The target is a secretion system C-terminal sorting domain-containing protein from Ignavibacteriota, and the sequence shown may be just one domain of it. The binding site spans several strands and their neighbouring loops.

Target: MISVNSFALFQNYPNPFNPTTTIRFALPVESRVKINIYNSLGQLVETLADKDMKSGYHEISFNASRLASGVYFYKLNSGNFVETRKMLLMK

Starting antibody Fv: VH: EVQLVESGGGVVQPGGSLRLSCVASGFTIRNYIMNWVRQAPGKGLEWVAFVIVRINEKYYAESVRGRFTISRDDSKNTVFLQMDSLRPEDTAIYYCAKEGWDLDTGDVLDAFDHWGQGTLVTVSS VL: QSALTQPASVSGSPGQSITISCTGTSSNIGFNGGVSWYRQHPGEAPKAIIFDVSKRLSGISNRFSGSKFGNTASLTISGLQAEDEADYYCAAYGMSELVLFGGGTKVTVL

The predicted pose of the binder on its target:
Amino acid sequence: MISVNSFALFQNYPNPFNPTTTIRFALPVESRVKINIYNSLGQLVETLADKDMKSGYHEISFNASRLASGVYFYKLNSGNFVETRKMLLMK
Amino acid sequence: EVQLVESGGGVVQPGGSLRLSCVASGFTIRNYIMNWVRQAPGKGLEWVAFVIVRINEKYYAESVRGRFTISRDDSKNTVFLQMDSLRPEDTAIYYCAKEGWDLDTGDVLDAFDHWGQGTLVTVSS
Amino acid sequence: QSALTQPASVSGSPGQSITISCTGTSSNIGFNGGVSWYRQHPGEAPKAIIFDVSKRLSGISNRFSGSKFGNTASLTISGLQAEDEADYYCAAYGMSELVLFGGGTKVTVL
């Protein structure tokens, strides 16, 4: 049995991606999770999640077919845990 | 062996222009993000611009936006920096740097893992 | 002024450990995995030593270690040696700033 001891936001895979990638994260306790996607100007372009999730490892698929190629960021907010990673869309 | 060789530096007056070149060998720039980083005499490092070579997406520091243009020539494995409307504060050694992220394999390494020797740009009247 | 704040200088005696801080904001250093460190000897180009906060580049001594807490990243050099005398820079990715460097820290080995 593998227990989750801390919050974590993992690098998306594949990266670079076209047009679909998977964002993985870990919750040590049941938590409210908000995942937002931003462009390189810091503008919000999509919200992938805004809901309560059980403890454990999670995956969410992101489809960027409507977005232009370039640098994007995904940000996870869950209580006091706030982390952001960059990803590269290469159509 | 990975090598980056910058050239094109020199002395120019304020308002002048220069074009820097960075010739790469030992790897194909098309698979990487290529950067210019500068260092004013006695000062720290300042990022200037990068290009995602394969898709020709270009990004600039605010201090140079509208004055500098990064570009590439895939056939010559070369990155360029066109510098227009130069100011005394642009005086620096300009380094070409490669990110370690291999965009073909997807291996992520977010650091400048190889640097050139730099080329000196002096802007003075 | 640099967007990331480092001390101007740090010194130590051979064999000691020193730590260099790098302080930014939640929009840059507060990013997960976005911090890298560079060493620059006089007259040379910078060389990457740490990426993703704590991962060493190939060939970098395990005397170098990195960590992050909140908006502050740290580089620790243990077993200080004469060749560690150099300037050290942190770098981070910022959402709107893209690439940021710290102001640099001169390390002196006494």
């Amino acid at each position: 049995m593998i227990s989750v001891n801390s919050f974590a936001l993992f690098q998306n895979y594949p990266n670079p991606f076209n047009p679909t990638t998977t964002i993985r994260f870990a919750l040590p306790v049941e938590s409210r999770v908000k995942i937002n996607i931003y462009n390189s100007l810091g503008q919000l372009v999509e919200t992938l999640a805004d809901k309560d999730m059980k403890s454990g490892y999670h995956e969410i698929s992101f489809n960027a077919s409507r977005l232009a190629s370039g640098v994007y960021f995904y940000k996870l907010n869950s209580g006091n845990f706030v982390e952001t990673r960059k990803m590269l869309l290469m159509k | 062996e990975v090598q980056l060789v910058e050239s094109g530096g020199g002395v120019v007056q304020p308002g002048g222009s220069l074009r820097l070149s960075c010739v790469a060998s030992g790897f194909t720039i098309r698979n990487y993000i290529m950067n210019w980083v500068r260092q004013a005499p006695g000062k720290g490092l300042e990022w200037v611009a990068f290009v995602i070579v394969r898709i020709n997406e270009k990004y600039y520091a605010e201090s140079v936006r509208g004055r500098f243009t990064i570009s590439r020539d895939d056939s010559k494995n070369t990155v360029f920096l066109q510098m227009d409307s130069l100011r005394p504060e642009d005086t620096a050694i300009y380094y070409c740097a490669k990110e370690g992220w291999d965009l073909d394999t997807g291996d992520v390494l977010d650091a400048f893992d190889h640097w050139g020797q730099g080329t000196l740009v002096t802007v003075s009247s | 002024q640099s967007a990331l704040t480092q001390p101007a200088s740090v010194s130590g005696s051979p064999g000691q450990s020193i730590t260099i801080s790098c302080t930014g904001t939640s929009s840059n250093i507060g990013f997960n995995g976005g911090v890298s460190w560079y060493r620059q000897h006089p007259g040379e180009a910078p060389k990457a030593i740490i990426f993703d906060v704590s991962k060493r580049l190939s060939g970098i001594s395990n005397r170098f270690s990195g960590s992050k807490f909140g908006n502050t990243a740290s580089l620790t050099i243990s077993g200080l040696q004469a060749e560690d005398e150099a300037d050290y820079y942190c770098a981070a990715y910022g959402m709107s700033e893209l690439v940021l460097f710290g102001g640099g820290t001169k390390v002196t080995v006494l």

Numbering runs sequentially along each chain, without a standard antibody scheme. Binder residues carry the label VH or VL, and unlabelled residues are the target's. All structures and effects here come from computation, not experiment.

At the start, the second VH binding loop lies against Val71, Leu88 and Met90, and the third reaches Asn15, Pro16 and Lys86. VL covers Phe73 and its surroundings. Each design is compared with the baseline, the best design so far.

For VL F31Q/S96A, the predicted change in binding is an increase. VL Phe31 lies against Phe73 and Thr84, while glutamine keeps only Thr84. VL Ala96 grazes Ser40, as serine does, and also Leu41. The contacts do not explain the gain, but both replacements enter the baseline.

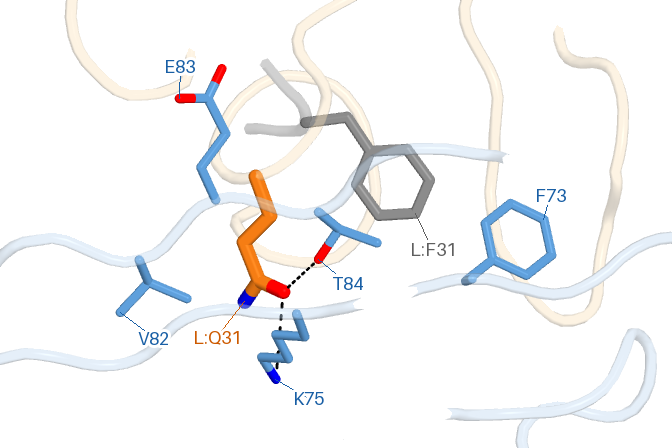
VL F31Q near Phe73 and Thr84, with the old side chain gray, the new one orange and target residues blue. Only one of the repeated predictions is pictured each time, with dashes for its possible hydrogen bonds; a bond that most other predictions lack is treated as absent in the text.

With VH F50H and VL G94A, predicted affinity is severely compromised. VH Phe50 rests on Val71, but the more polar histidine finds no lasting contact, and VH Tyr59 loses Val71 too. VL position 94 skims Phe73 either way, so the disturbance around Val71 is the likelier cause.

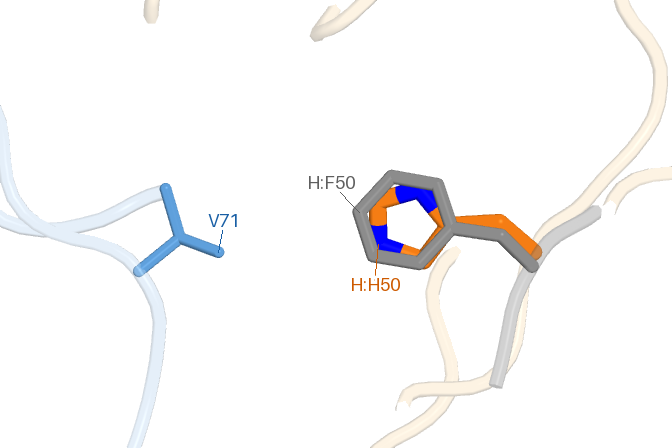
VH F50H beside Val71.

VH R54K/Y59K is modelled as a major impairment on the target. In the baseline, VH Arg54 leans on Met90, while VH Tyr59 covers Ser40 and Val71 and hydrogen-bonds to the Val71 backbone. Lysine lacks tyrosine's flat ring and hydroxyl, but this design cannot be placed reliably, so its new contacts are unknown.

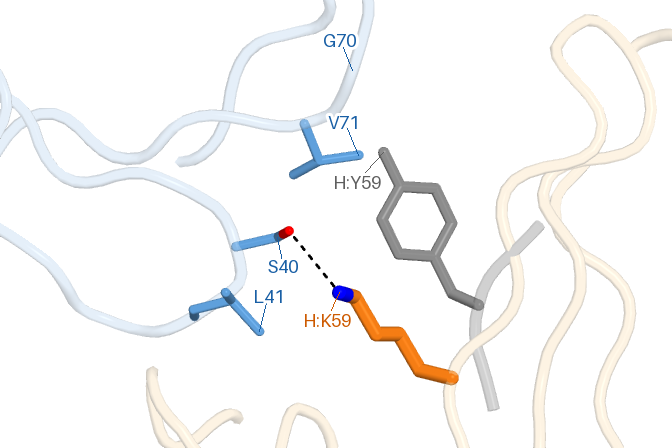
VH Y59K with Ser40, Leu41, Gly70 and Val71.

Swapped into the baseline, VH D110S with VL A96L impairs predicted binding. VH Asp110 forms a salt bridge with Lys86, which the neutral serine cannot maintain. VL Leu96, though larger than alanine, only brushes Leu41 and Gly42. The lost charge pair is the more plausible cost.

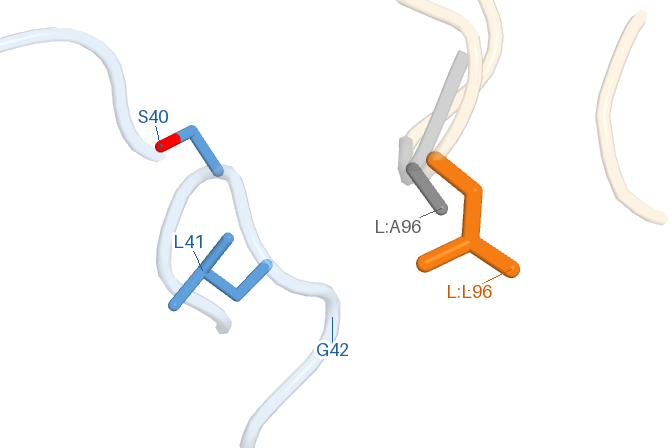
VL A96L near Ser40, Leu41 and Gly42.

The expected effect of VH E99G/D110E on binding is a decrease. Glycine gives up the faint contact of VH Glu99 with Lys86, and VH Glu110 approaches that lysine without a salt bridge. Charge alone seems insufficient: side-chain length, or support from VH Glu99, may matter too.

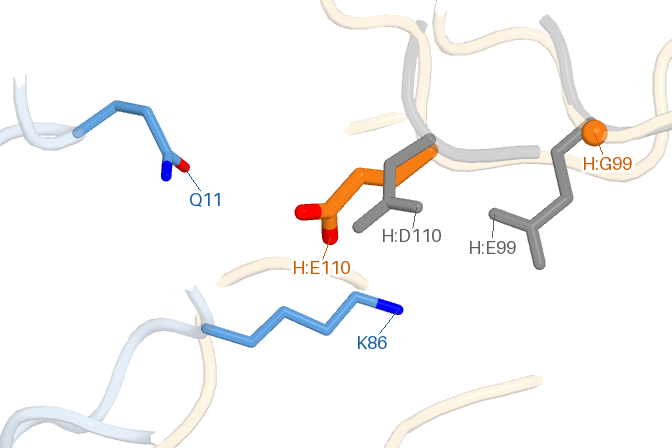
VH D110E and E99G with Gln11 and Lys86.

Modelled affinity for VH Y59N with VL G30V is badly compromised. The short asparagine just reaches Ser40, losing tyrosine's packing and hydrogen bond at Val71. VH Trp101 and VH Leu103 also leave Pro16. VL position 30 has no stable contact before or after, which points toward the tyrosine, although valine could strain the VL loop.

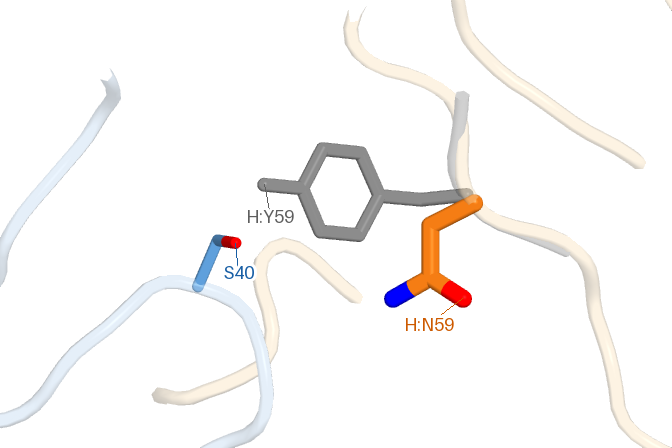
VH Y59N near Ser40, with the old binder laid onto the new pose.

For VH G106Q with VL Y93W, the prediction is a large improvement. VH Gly106 hardly reaches Asn15, whereas glutamine lies along Tyr13, Pro14 and Asn15 and hydrogen-bonds to the Asn15 backbone. VL Trp93 trades tyrosine's packing and hydrogen bond at Lys86 for contact with Phe73, Thr84 and Arg85. Both larger side chains cover more surface, so either may contribute, and both are carried forward.

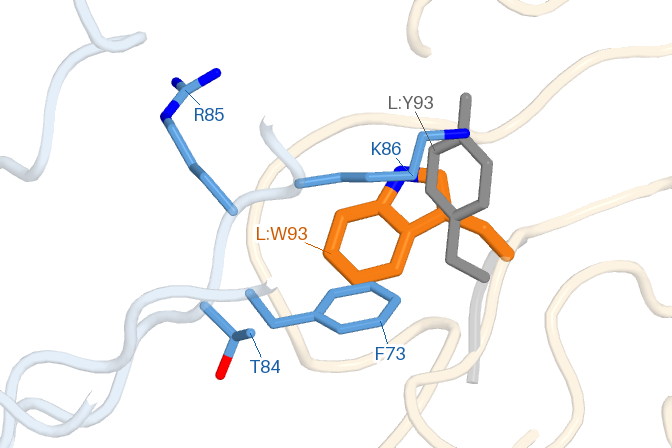
VL Y93W with Phe73, Thr84, Arg85 and Lys86.

Introduced into this baseline, VH W101H with VL N32T leaves predicted binding about the same. VH Trp101 packs against Asn15, Pro16 and Leu88, while histidine only skims the first two. VL position 32 stays peripheral near Thr84. VL Trp93 loses its packing, but new backbone hydrogen bonds from VL Gln31 and VL Gly33 to Thr84 may compensate. Neither replacement is kept.

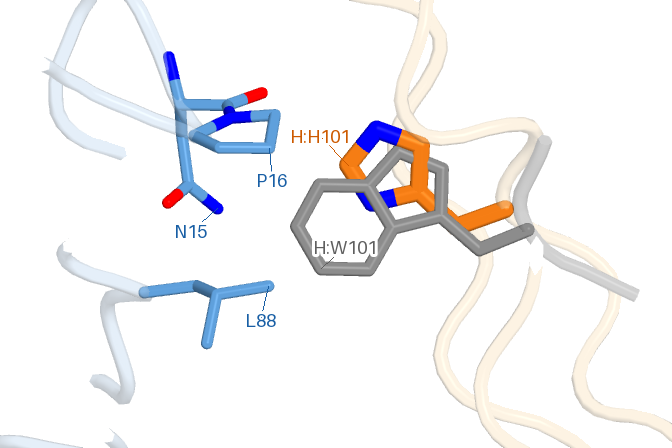
VH W101H with Asn15, Pro16 and Leu88.

The computed change in binding for VH Y59G with VL M95R is a steep decrease. Glycine removes the side chain that holds Ser40 and Val71. VL Met95 nestles against Tyr38, Gly42 and Phe73, a largely nonpolar patch that probably suits a charged arginine poorly. No trustworthy pose emerges to separate the two effects.

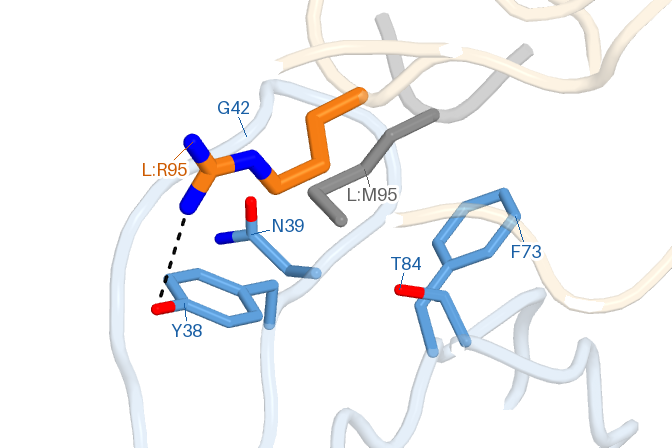
VL M95R among Tyr38, Gly42 and Phe73.

With VH W101H and VL G94V, predicted affinity is improved. Histidine again exchanges tryptophan's packing for light contact with Asn15 and Pro16, and valine, like glycine, only grazes Phe73. Elsewhere, VH Glu99 gains a salt bridge with Lys86, VH Ile33 takes up Leu88, and VH Ile52 moves from Leu88 to Met90.

The benefit may lie in this resettling. Since the same histidine brings no gain alongside VL N32T, the partner replacement appears to matter. Both VH His101 and VL Val94 join the baseline.

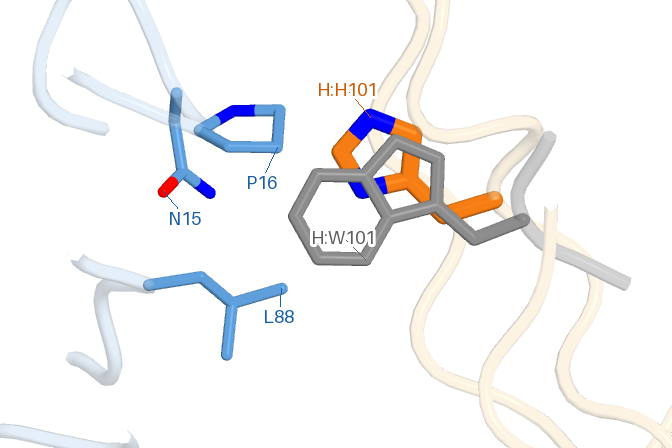
VH W101H beside Asn15, Pro16 and Leu88.

On the target, VH Y59G/D110Q is a predicted impairment. VH Gly59 loses tyrosine's hold on Ser40 and Val71, and VH Gln110 touches Lys86 but lacks the charge for a salt bridge. The drop is milder than with VH Y59G and VL M95R, hinting that the arginine does harm of its own, though the baselines differ.

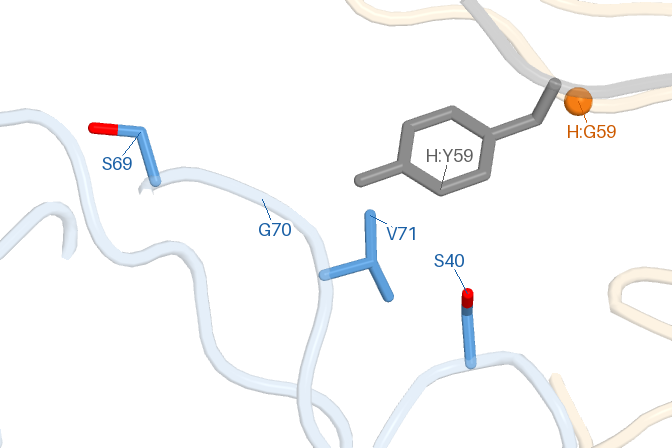
VH Y59G with Ser40, Ser69, Gly70 and Val71.

Placed in the baseline, VH H101N with VL G33S weakens modelled binding. Asparagine loses histidine's light touch on Asn15 and Pro16. VL Ser33 keeps glycine's backbone hydrogen bond with Thr84, adds hydrogen bonding to Glu83 and lies against Arg85. Meanwhile, VH Ile33 leaves Leu88, VH Ile52 leaves Met90 and VH Gln106 leaves Tyr13. The extra polar contacts apparently do not offset the changes in VH.

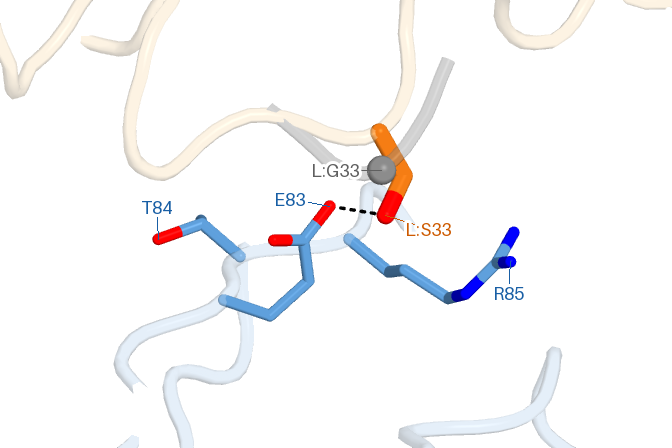
VL G33S with Glu83, Thr84 and Arg85.

For VH I33V/I55T, the predicted change in binding is essentially none. The shorter VH Val33 no longer reaches Leu88, but VH Ile52 and VH Leu103 step in. VH Thr55 touches Met90 as isoleucine does. Neighbours seem able to cover for modest trimming here, and the baseline stands.

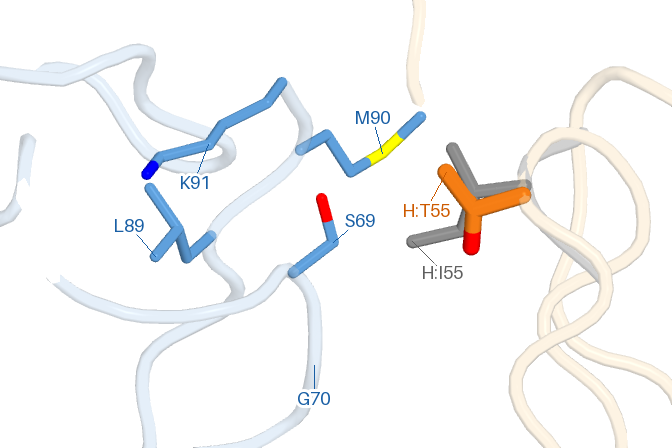
VH I55T near Ser69, Leu89 and Met90.

Expected affinity for VH I52G with VL D52G is heavily compromised. VH Ile52 packs against Met90 and VL Asp52 forms a salt bridge with Arg85, and the glycines do neither. VH Ile55 also leaves Met90, and VH Tyr59 leaves Val71. Lost packing, lost charge and looser loops could all contribute.

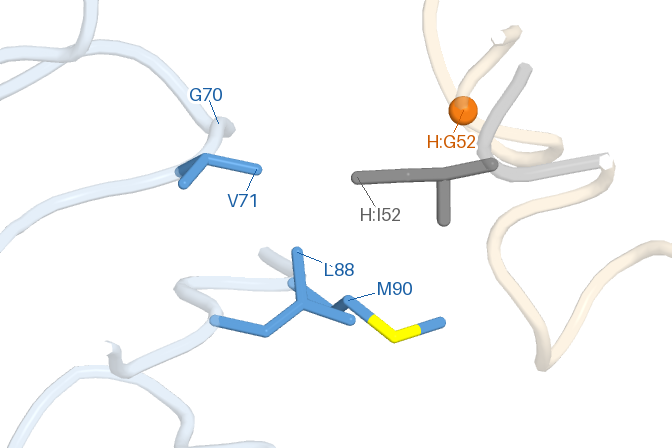
VH I52G with Val71, Leu88 and Met90.

VH I52P/I55F is computed to be a serious impairment. Both isoleucines rest on Met90, whereas proline just grazes Leu88 and phenylalanine sits against Ser69. VH Val53 picks up Met90, but VH Leu103 loses both it and Pro16. Nonpolar character alone seems inadequate when the shape changes this much.

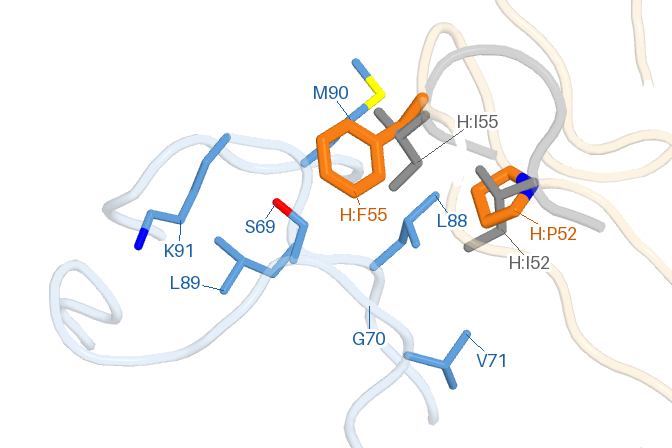
VH I55F and I52P near Ser69, Leu88 and Met90.

Swapped into the baseline, VH F50Y/L103P sharply lowers predicted binding. VH Tyr50 retains only a trace of phenylalanine's contact with Val71, and proline abandons leucine's packing against Pro16 and Met90. As in the design with VH His50, VH Tyr59 also loses Val71. A polar group at VH position 50 may be unwelcome, though proline could equally distort its own loop.

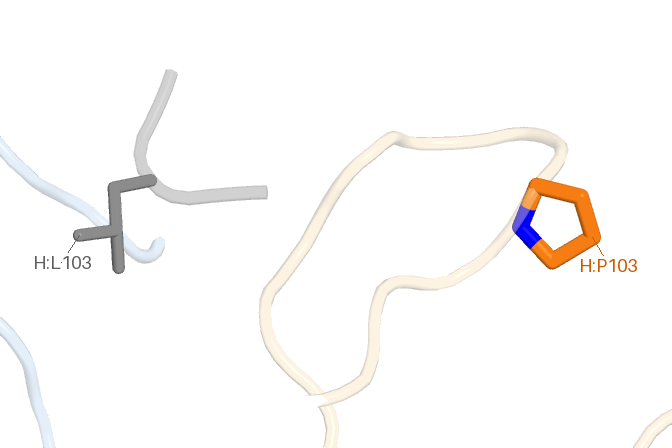
VH L103P, with the old binder laid onto the new pose and no target residue close enough to draw.

The best design overall carries VH W101H/G106Q and VL F31Q/Y93W/G94V/S96A. It is predicted to bind far better than the starting antibody, and its interface is modelled with confidence.

Final design: VH: EVQLVESGGGVVQPGGSLRLSCVASGFTIRNYIMNWVRQAPGKGLEWVAFVIVRINEKYYAESVRGRFTISRDDSKNTVFLQMDSLRPEDTAIYYCAKEGHDLDTQDVLDAFDHWGQGTLVTVSS VL: QSALTQPASVSGSPGQSITISCTGTSSNIGQNGGVSWYRQHPGEAPKAIIFDVSKRLSGISNRFSGSKFGNTASLTISGLQAEDEADYYCAAWVMAELVLFGGGTKVTVL

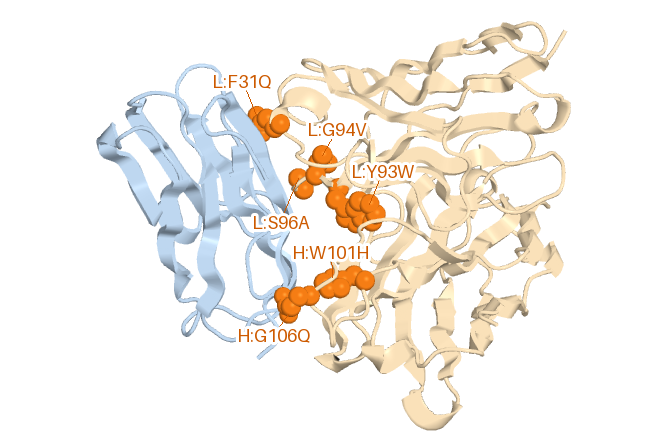
The final complex, with the target pale blue, the binder pale orange and side chains that differ from the start as orange spheres.

Because the replacements come in pairs, single-position preferences remain inferences. The predictions favor aromatic cover for Val71, from phenylalanine at VH 50 and tyrosine at VH 59, whose hydrogen bond reaches the target backbone. They favor aliphatic side chains at VH 52 and VH 103 around Met90 and Pro16, and methionine at VL 95 against Tyr38 and Phe73. VH 33 and VH 55 tolerate slightly smaller residues.

Around this nonpolar core, the predictions favor acids facing the target's basic residues: VH Glu99 and VH Asp110 at Lys86, and VL Asp52 at Arg85. They also favor the pairing of VH Gln106, along Tyr13 to Asn15, with VL Trp93, which ends up against Lys86. VL Gln31 and VL Gly33 supply hydrogen bonds to Thr84.

The changes to avoid, on these predictions, are removing VH Tyr59, making VH 50 more polar, replacing VH Asp110 even with glutamate, putting a charge at VL 95, and trading the aliphatic contacts at Met90 for glycine or proline.